Client: The starting design leans its third helix against a tyrosine in a target loop. What are we looking at?

Consultant: A ricin B lectin domain-containing protein from Pseudoalteromonas luteoviolacea, paired with an 83-residue helical minibinder. Every structure and binding outcome here is computed, with nothing measured.

Client: The target sequence is: MILKYLSKSIFAAALTSCFATSFHASSQEIQIINSFDTNYCLHKAGSDSASNGDNVHVWKCDRNNSNSRWYWRQVRYGLGQIELGNTGYCLSKEGRSSASNGDNIHLWDCNSGSISNSYWVPNYEQIHLYNYGNYCLQKKGTHYPKNGDNIHVWNCQSGHYANKEWIIHWY

The starting binder is: MAKDYSREDLLVRSLQYTIQSMGFMILELQDEKNLDVDEEFAKLVFKIVDAMAKLKPGQATKEDVKELREILREAQSYYNKIK

Consultant: That tyrosine is target Y124. Mutations are always in the binder, and each step is compared with the reference, the best design so far.

Client: Take T to I at position 18, a first-helix residue with no steady target contact. Is the variant worth pursuing for binding?

Consultant: No, it is predicted to bind far worse, with no reliable docked arrangement. The contacts don't explain why, so this may be specific to the starting sequence.

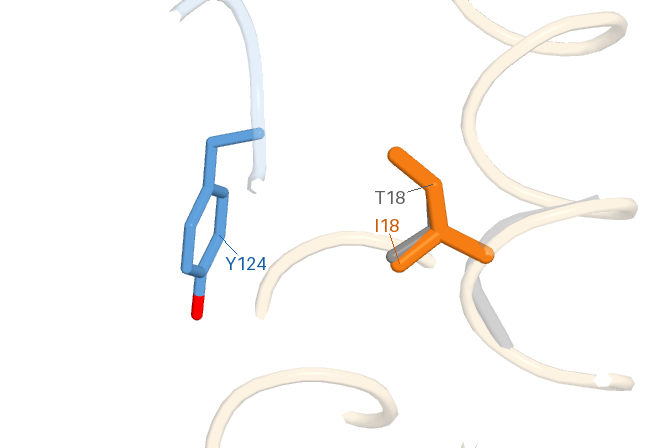
T to I at position 18 near target Y124, with the old side chain gray, the new one orange and target residues blue. These views use one predicted model apiece and draw its polar contacts as dashes; the text follows the consensus of the predictions, so the two can differ.

Client: Next, Y to W at position 17, E to V at 28 and D to W at 36. Y17 touches target F23 and W170 and hydrogen-bonds to W72 and Q74; E28 touches target Y77; D36 salt-bridges to target K4. Good idea or bad idea?

Consultant: Bad idea; predicted binding drops sharply, and no convincing complex forms. Losing a hydroxyl and a charge pair could matter, but the effects can't be separated.

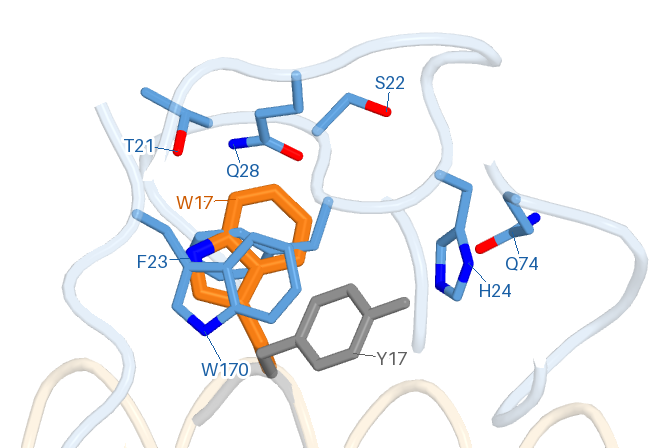
Y to W at position 17, near target F23, Q74 and W170.

Client: L72, in the third helix, rests on target Y124. Does L to M at position 72 weaken the interaction?

Consultant: No, the modelled interaction is essentially unaffected. Methionine rests on the same ring, so either greasy side chain seems adequate. The reference stays.

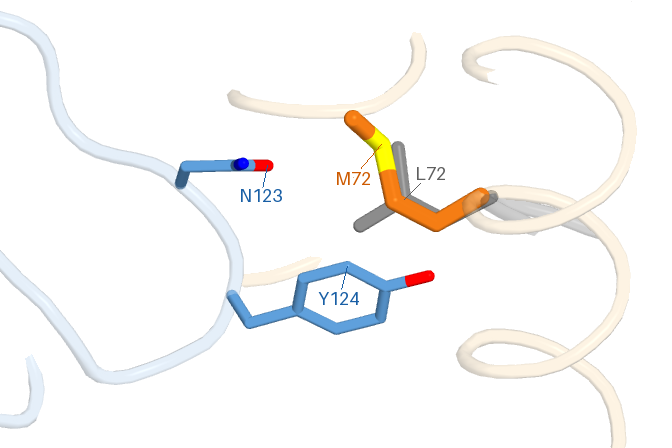
L to M at position 72, beside target N123 and Y124.

Client: First-helix F24 touches target A12, L15, T16, H24 and Y77. How does binding shift, if at all, with F to L at position 24?

Consultant: It shifts upward in the prediction, making this the reference. Leucine keeps target L15, T16 and Y77; a smaller hydrophobe may sit more comfortably against that helix.

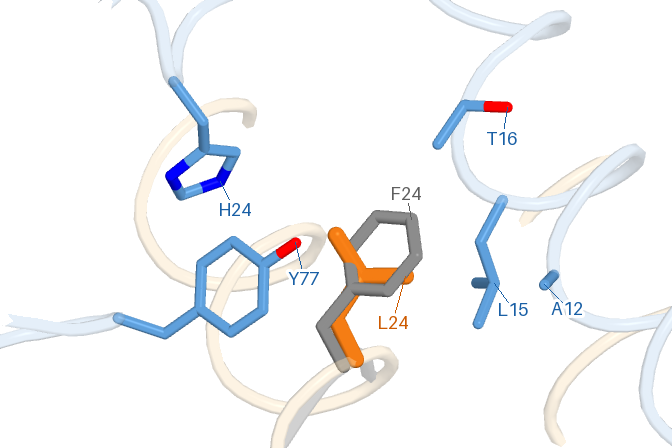
F to L at position 24, among target A12, L15, T16, H24 and Y77.

Client: Now R to M at position 13, S to I at 14 and V to L at 45. R13 and S14 hydrogen-bond to the backbone of target W170 and I168 respectively; V45 touches target F11 and L15. Is this a gain-of-binding variant?

Consultant: No, predicted binding falls steeply, without a dependable pose. I suspect the loss of polar side chains facing the target strand's backbone, though no mutation is isolated.

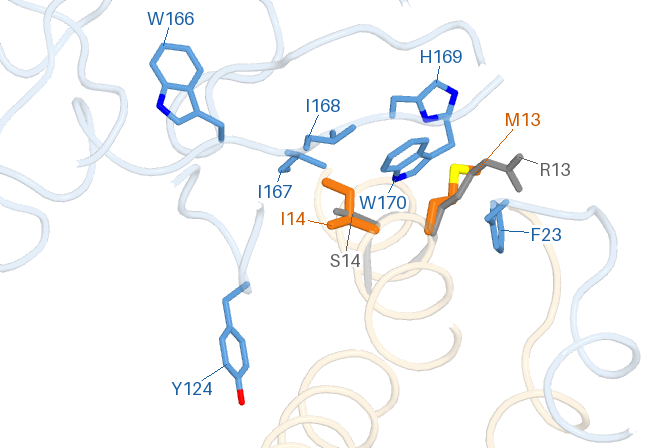
R to M at position 13 and S to I at 14, along target W166 to W170.

Client: Consider S to A at position 14, Q to N at 16 and Q to R at 20. S14 bonds to target I168, Q16 touches target F19 and F23, and Q20 hydrogen-bonds to target H24 and the L15 backbone. Worth pursuing?

Consultant: No, it is expected to bind far worse, and its placement is uncertain. Alanine has no hydroxyl and arginine brings charge to a greasy patch; either might contribute.

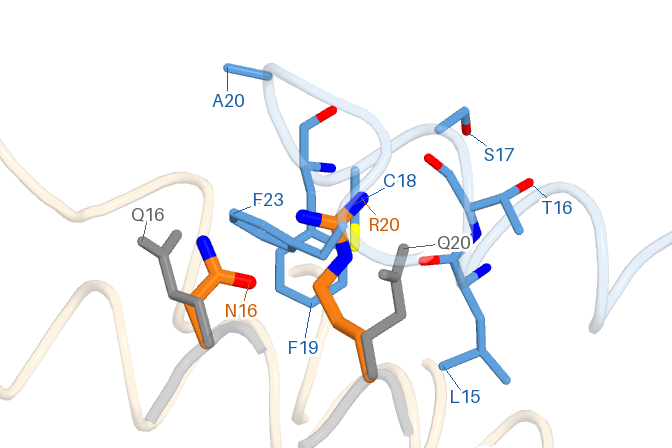
Q to R at position 20 and Q to N at 16, near target L15, F19 and F23.

Client: N to F at position 34, a loop residue grazing target K4, plus M to V at 52, which lies against target C18 and F19. Good idea or bad?

Consultant: Bad; computed binding drops a long way, with no trustworthy complex. Valine may be too short to replace methionine, but the loop mutation could also be responsible.

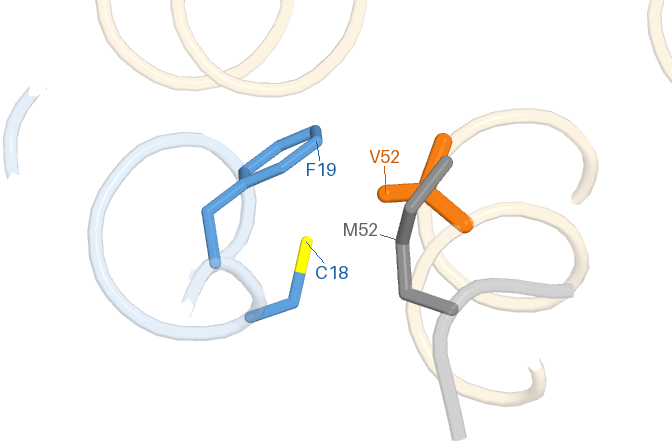
M to V at position 52, beside target C18 and F19.

Client: Does S to N at position 14, on its own, weaken the interaction? Serine hydrogen-bonds to the target's I168 backbone.

Consultant: No, the predicted interaction tightens, and this becomes the reference. Asparagine keeps that bond, nestles against I168 and adds a hydrogen bond to target W170. Its amide both donates and accepts, which probably suits the strand.

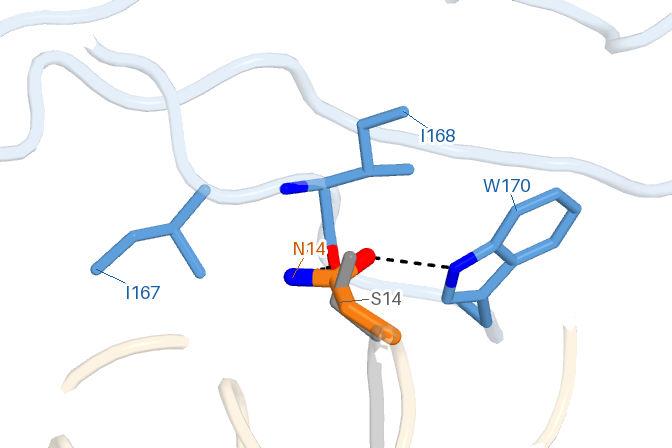
S to N at position 14, with target I167, I168 and W170.

Client: What about N to W at position 14, S to H at 21 and F to W at 46? N14 makes those bonds, S21 touches target Y77, and F46 touches target L3. How does binding shift?

Consultant: Far downward in the model, leaving no settled pose. All three add bulk; tryptophan replacing the bonded amide is a plausible but unproven culprit.

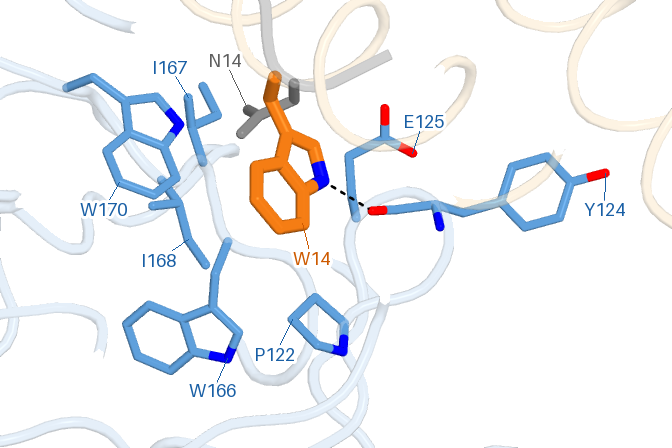
N to W at position 14, near target Y124, I167, I168 and W170.

Client: Second-helix M52 still lies against target C18 and F19. Should M to F at position 52 count as a gain of binding?

Consultant: No, it loses predicted binding. Phenylalanine keeps C18 but loses F19, and binder N14 trades its I168 backbone bond for one to target Y124. A rigid ring may fit less well than flexible methionine.

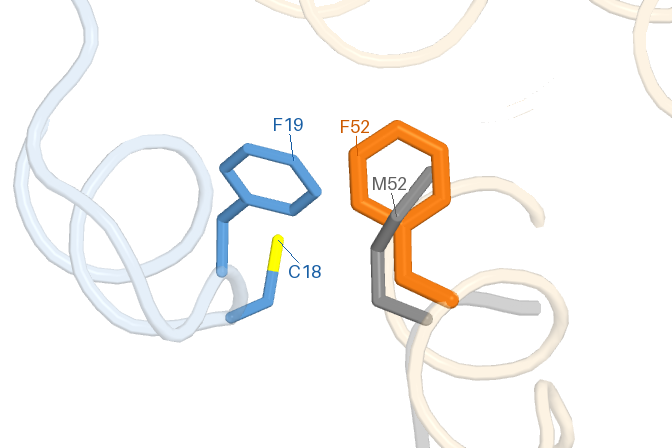
M to F at position 52, beside target C18 and F19.

Client: Take N to K at position 14, Q to S at 20 and R to A at 69. N14 bonds to target I168 and W170, and Q20 to the target's L15 backbone; R69 holds target Y124 and salt-bridges to E125. Worth pursuing?

Consultant: No, predicted binding is far worse, with no credible docking. Polar anchors change across the interface at once, so blame can't be assigned.

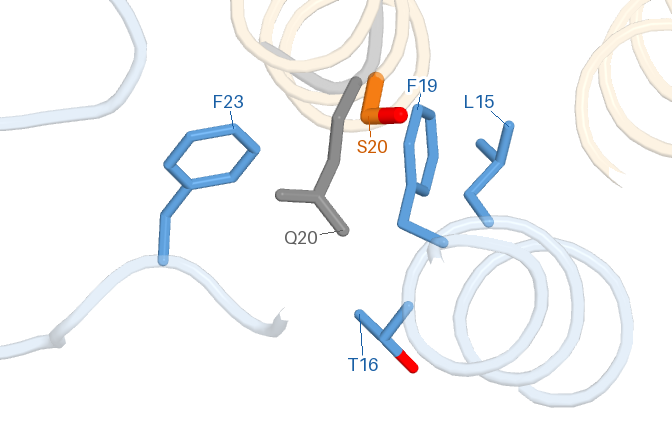
Q to S at position 20, near target L15, T16, F19 and F23.

Client: Y to Q at position 17, L to F at 27 and L to M at 35. Y17 lies among target F23, W72, Q74 and W170; L27 touches target K8, F11 and A12; L35's backbone bonds to that K8. Good idea or bad?

Consultant: Bad; modelled binding drops. F27 and M35 keep the old contacts, F27 adding target L15, while Q17 retains only W170. Losing a ring among aromatic neighbors may be the cost, though that isn't isolated.

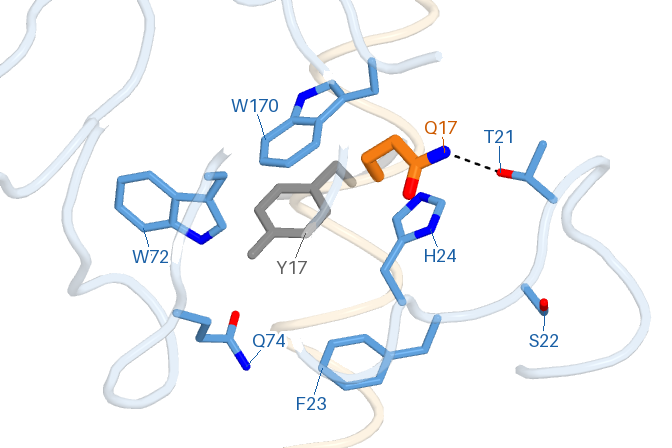
Y to Q at position 17, near target F23, W72, Q74 and W170.

Client: Second-helix V45 touches target F11 and L15. Does V to L at position 45 alone weaken the interaction?

Consultant: No, predicted binding is about the same, and the reference stays. Leucine touches the same residues, so there seems to be room. That points toward positions 13 and 14 in the earlier triple containing this mutation.

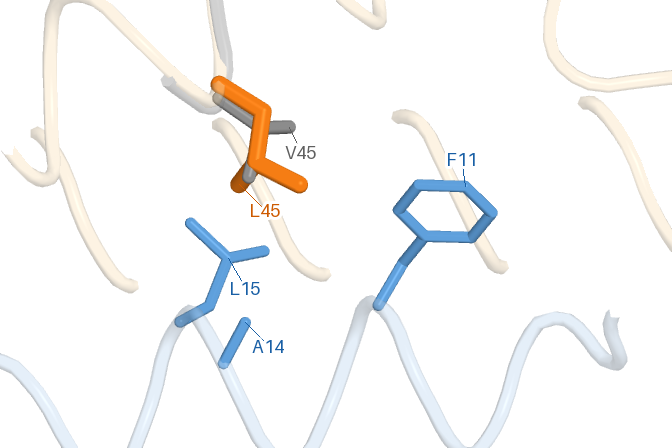
V to L at position 45, by target F11, A14 and L15.

Client: R to K at position 7, together with T to I at 18. R7 hydrogen-bonds to target S35 and touches I167; T18 now brushes target P122 and N123. How does binding shift?

Consultant: Upward, by the prediction, and both mutations enter the reference. K7 keeps the S35 backbone bond and I167 contact. I18 settles against target P122, N123 and Y124, while binder N14 switches its backbone bond from I168 to Y124. Added hydrophobic contact may help, but this isoleucine fares badly in the starting design, so its effect apparently depends on the other mutations.

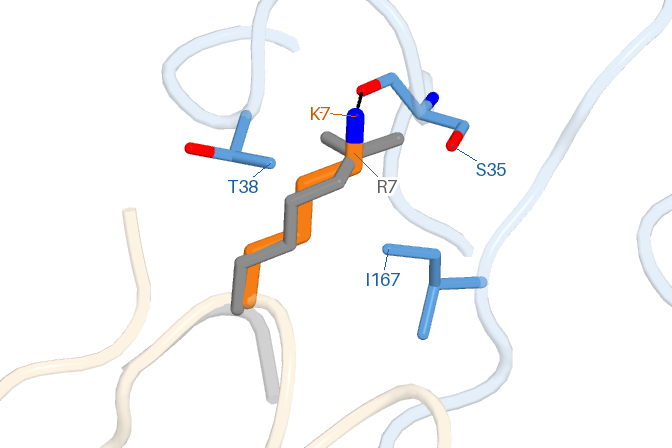
R to K at position 7, near target S35, T38 and I167.

Client: L to I at position 24, M to F at 25 and Q to E at 76. L24 touches target A12, L15, T16 and Y77; M25 touches that Y77; Q76 hydrogen-bonds to target N123. A gain of binding?

Consultant: No, a predicted loss. F25 reaches target R76 and G78 as well, and E76 adds a bond to target Y124, but I24 loses T16. Isoleucine's branching near the backbone may fit poorly, though the cause is unresolved. Extra contacts guarantee nothing.

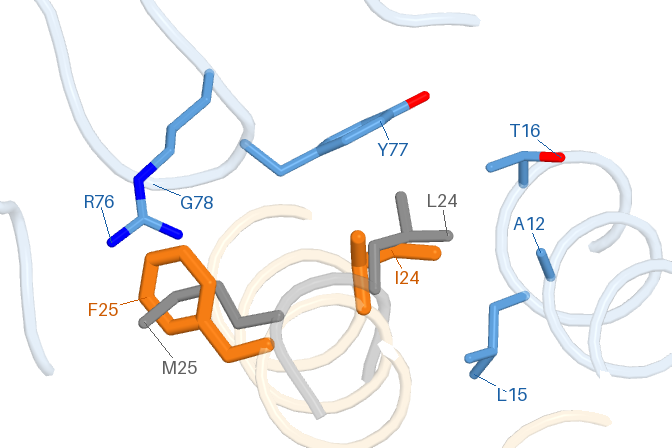
L to I at position 24 and M to F at 25, near target L15, T16, R76 and Y77.

Client: A to I at position 2, Q to M at 16 and Y to H at 17. A2 has no steady partner; Q16 touches target F19 and F23; Y17 sits among target F23, W72, Q74, G78 and W170. Worth pursuing?

Consultant: Yes, it is predicted to bind better and becomes the reference. I2, in the opening loop, reaches target Q31, I33, C61 and H169. M16 touches target F19, and H17 touches F19 and W170. The new hydrophobic foothold and retained ring may both help, but the credit can't be divided.

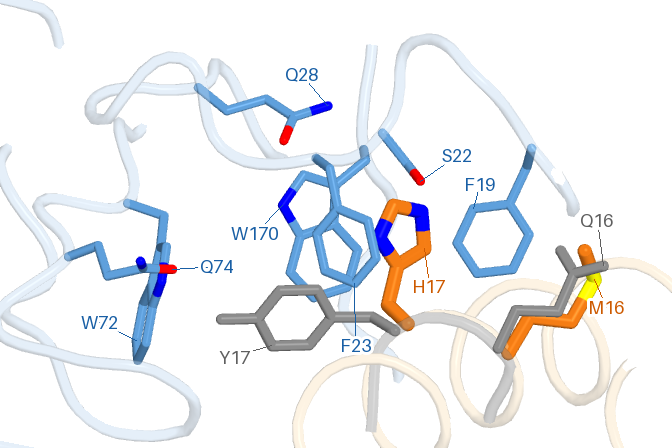
Y to H at position 17 and Q to M at 16, near target F19, F23 and W170.

Client: Third-helix R69 salt-bridges to target E125, rests on Y124 and shares a backbone hydrogen bond with it. R to M at position 69: good idea or bad?

Consultant: Bad; predicted binding drops heavily. Methionine still touches Y124, but both polar links vanish, and binder L72 loses that tyrosine. The charge pair probably helps hold this helix in place.

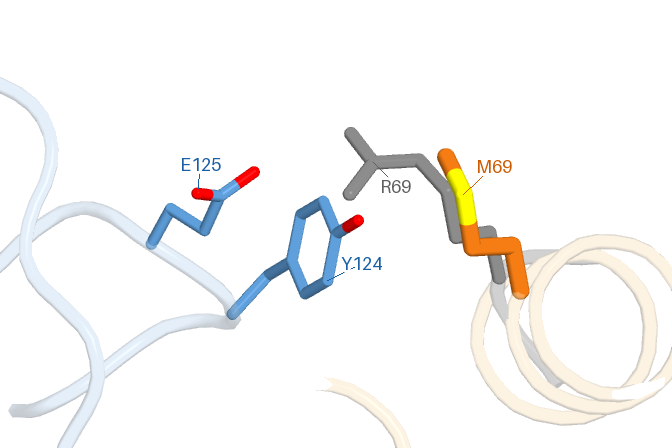
R to M at position 69, beside target Y124 and E125.

Client: Which design comes out best overall?

Consultant: The one carrying I2, K7, N14, M16, H17, I18 and L24. It is predicted to bind far better than the start, with a confidently modelled interface.

Its sequence is: MIKDYSKEDLLVRNLMHIIQSMGLMILELQDEKNLDVDEEFAKLVFKIVDAMAKLKPGQATKEDVKELREILREAQSYYNKIK

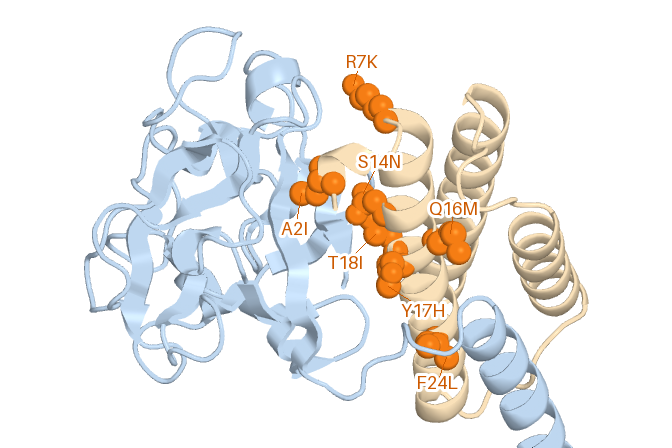
The final complex, target pale blue and binder pale orange, with side chains that differ from the start as orange spheres.

Client: What does this target want from a binder?

Consultant: The predictions favor hydrophobic cover for the target's stretch from F11 to F19: leucine at binder position 24, methionine at 52, and valine or leucine at 45. Facing target I168 and the Y124 loop, they favor asparagine at 14. Around that loop they favor arginine at 69, paired with E125, and accept leucine or methionine at 72.

Isoleucines at 2 and 18, lysine at 7, methionine at 16 and histidine at 17 are favored only in combinations. Glutamine at 20, bonded to the target's L15 backbone, looks worth keeping, though it never changes alone.

The predictions argue against phenylalanine at 24 or 52 and against removing the charge at 69. More tentatively, avoid hydrophobic, bulky or charged replacements at 14, and tryptophan or glutamine at 17.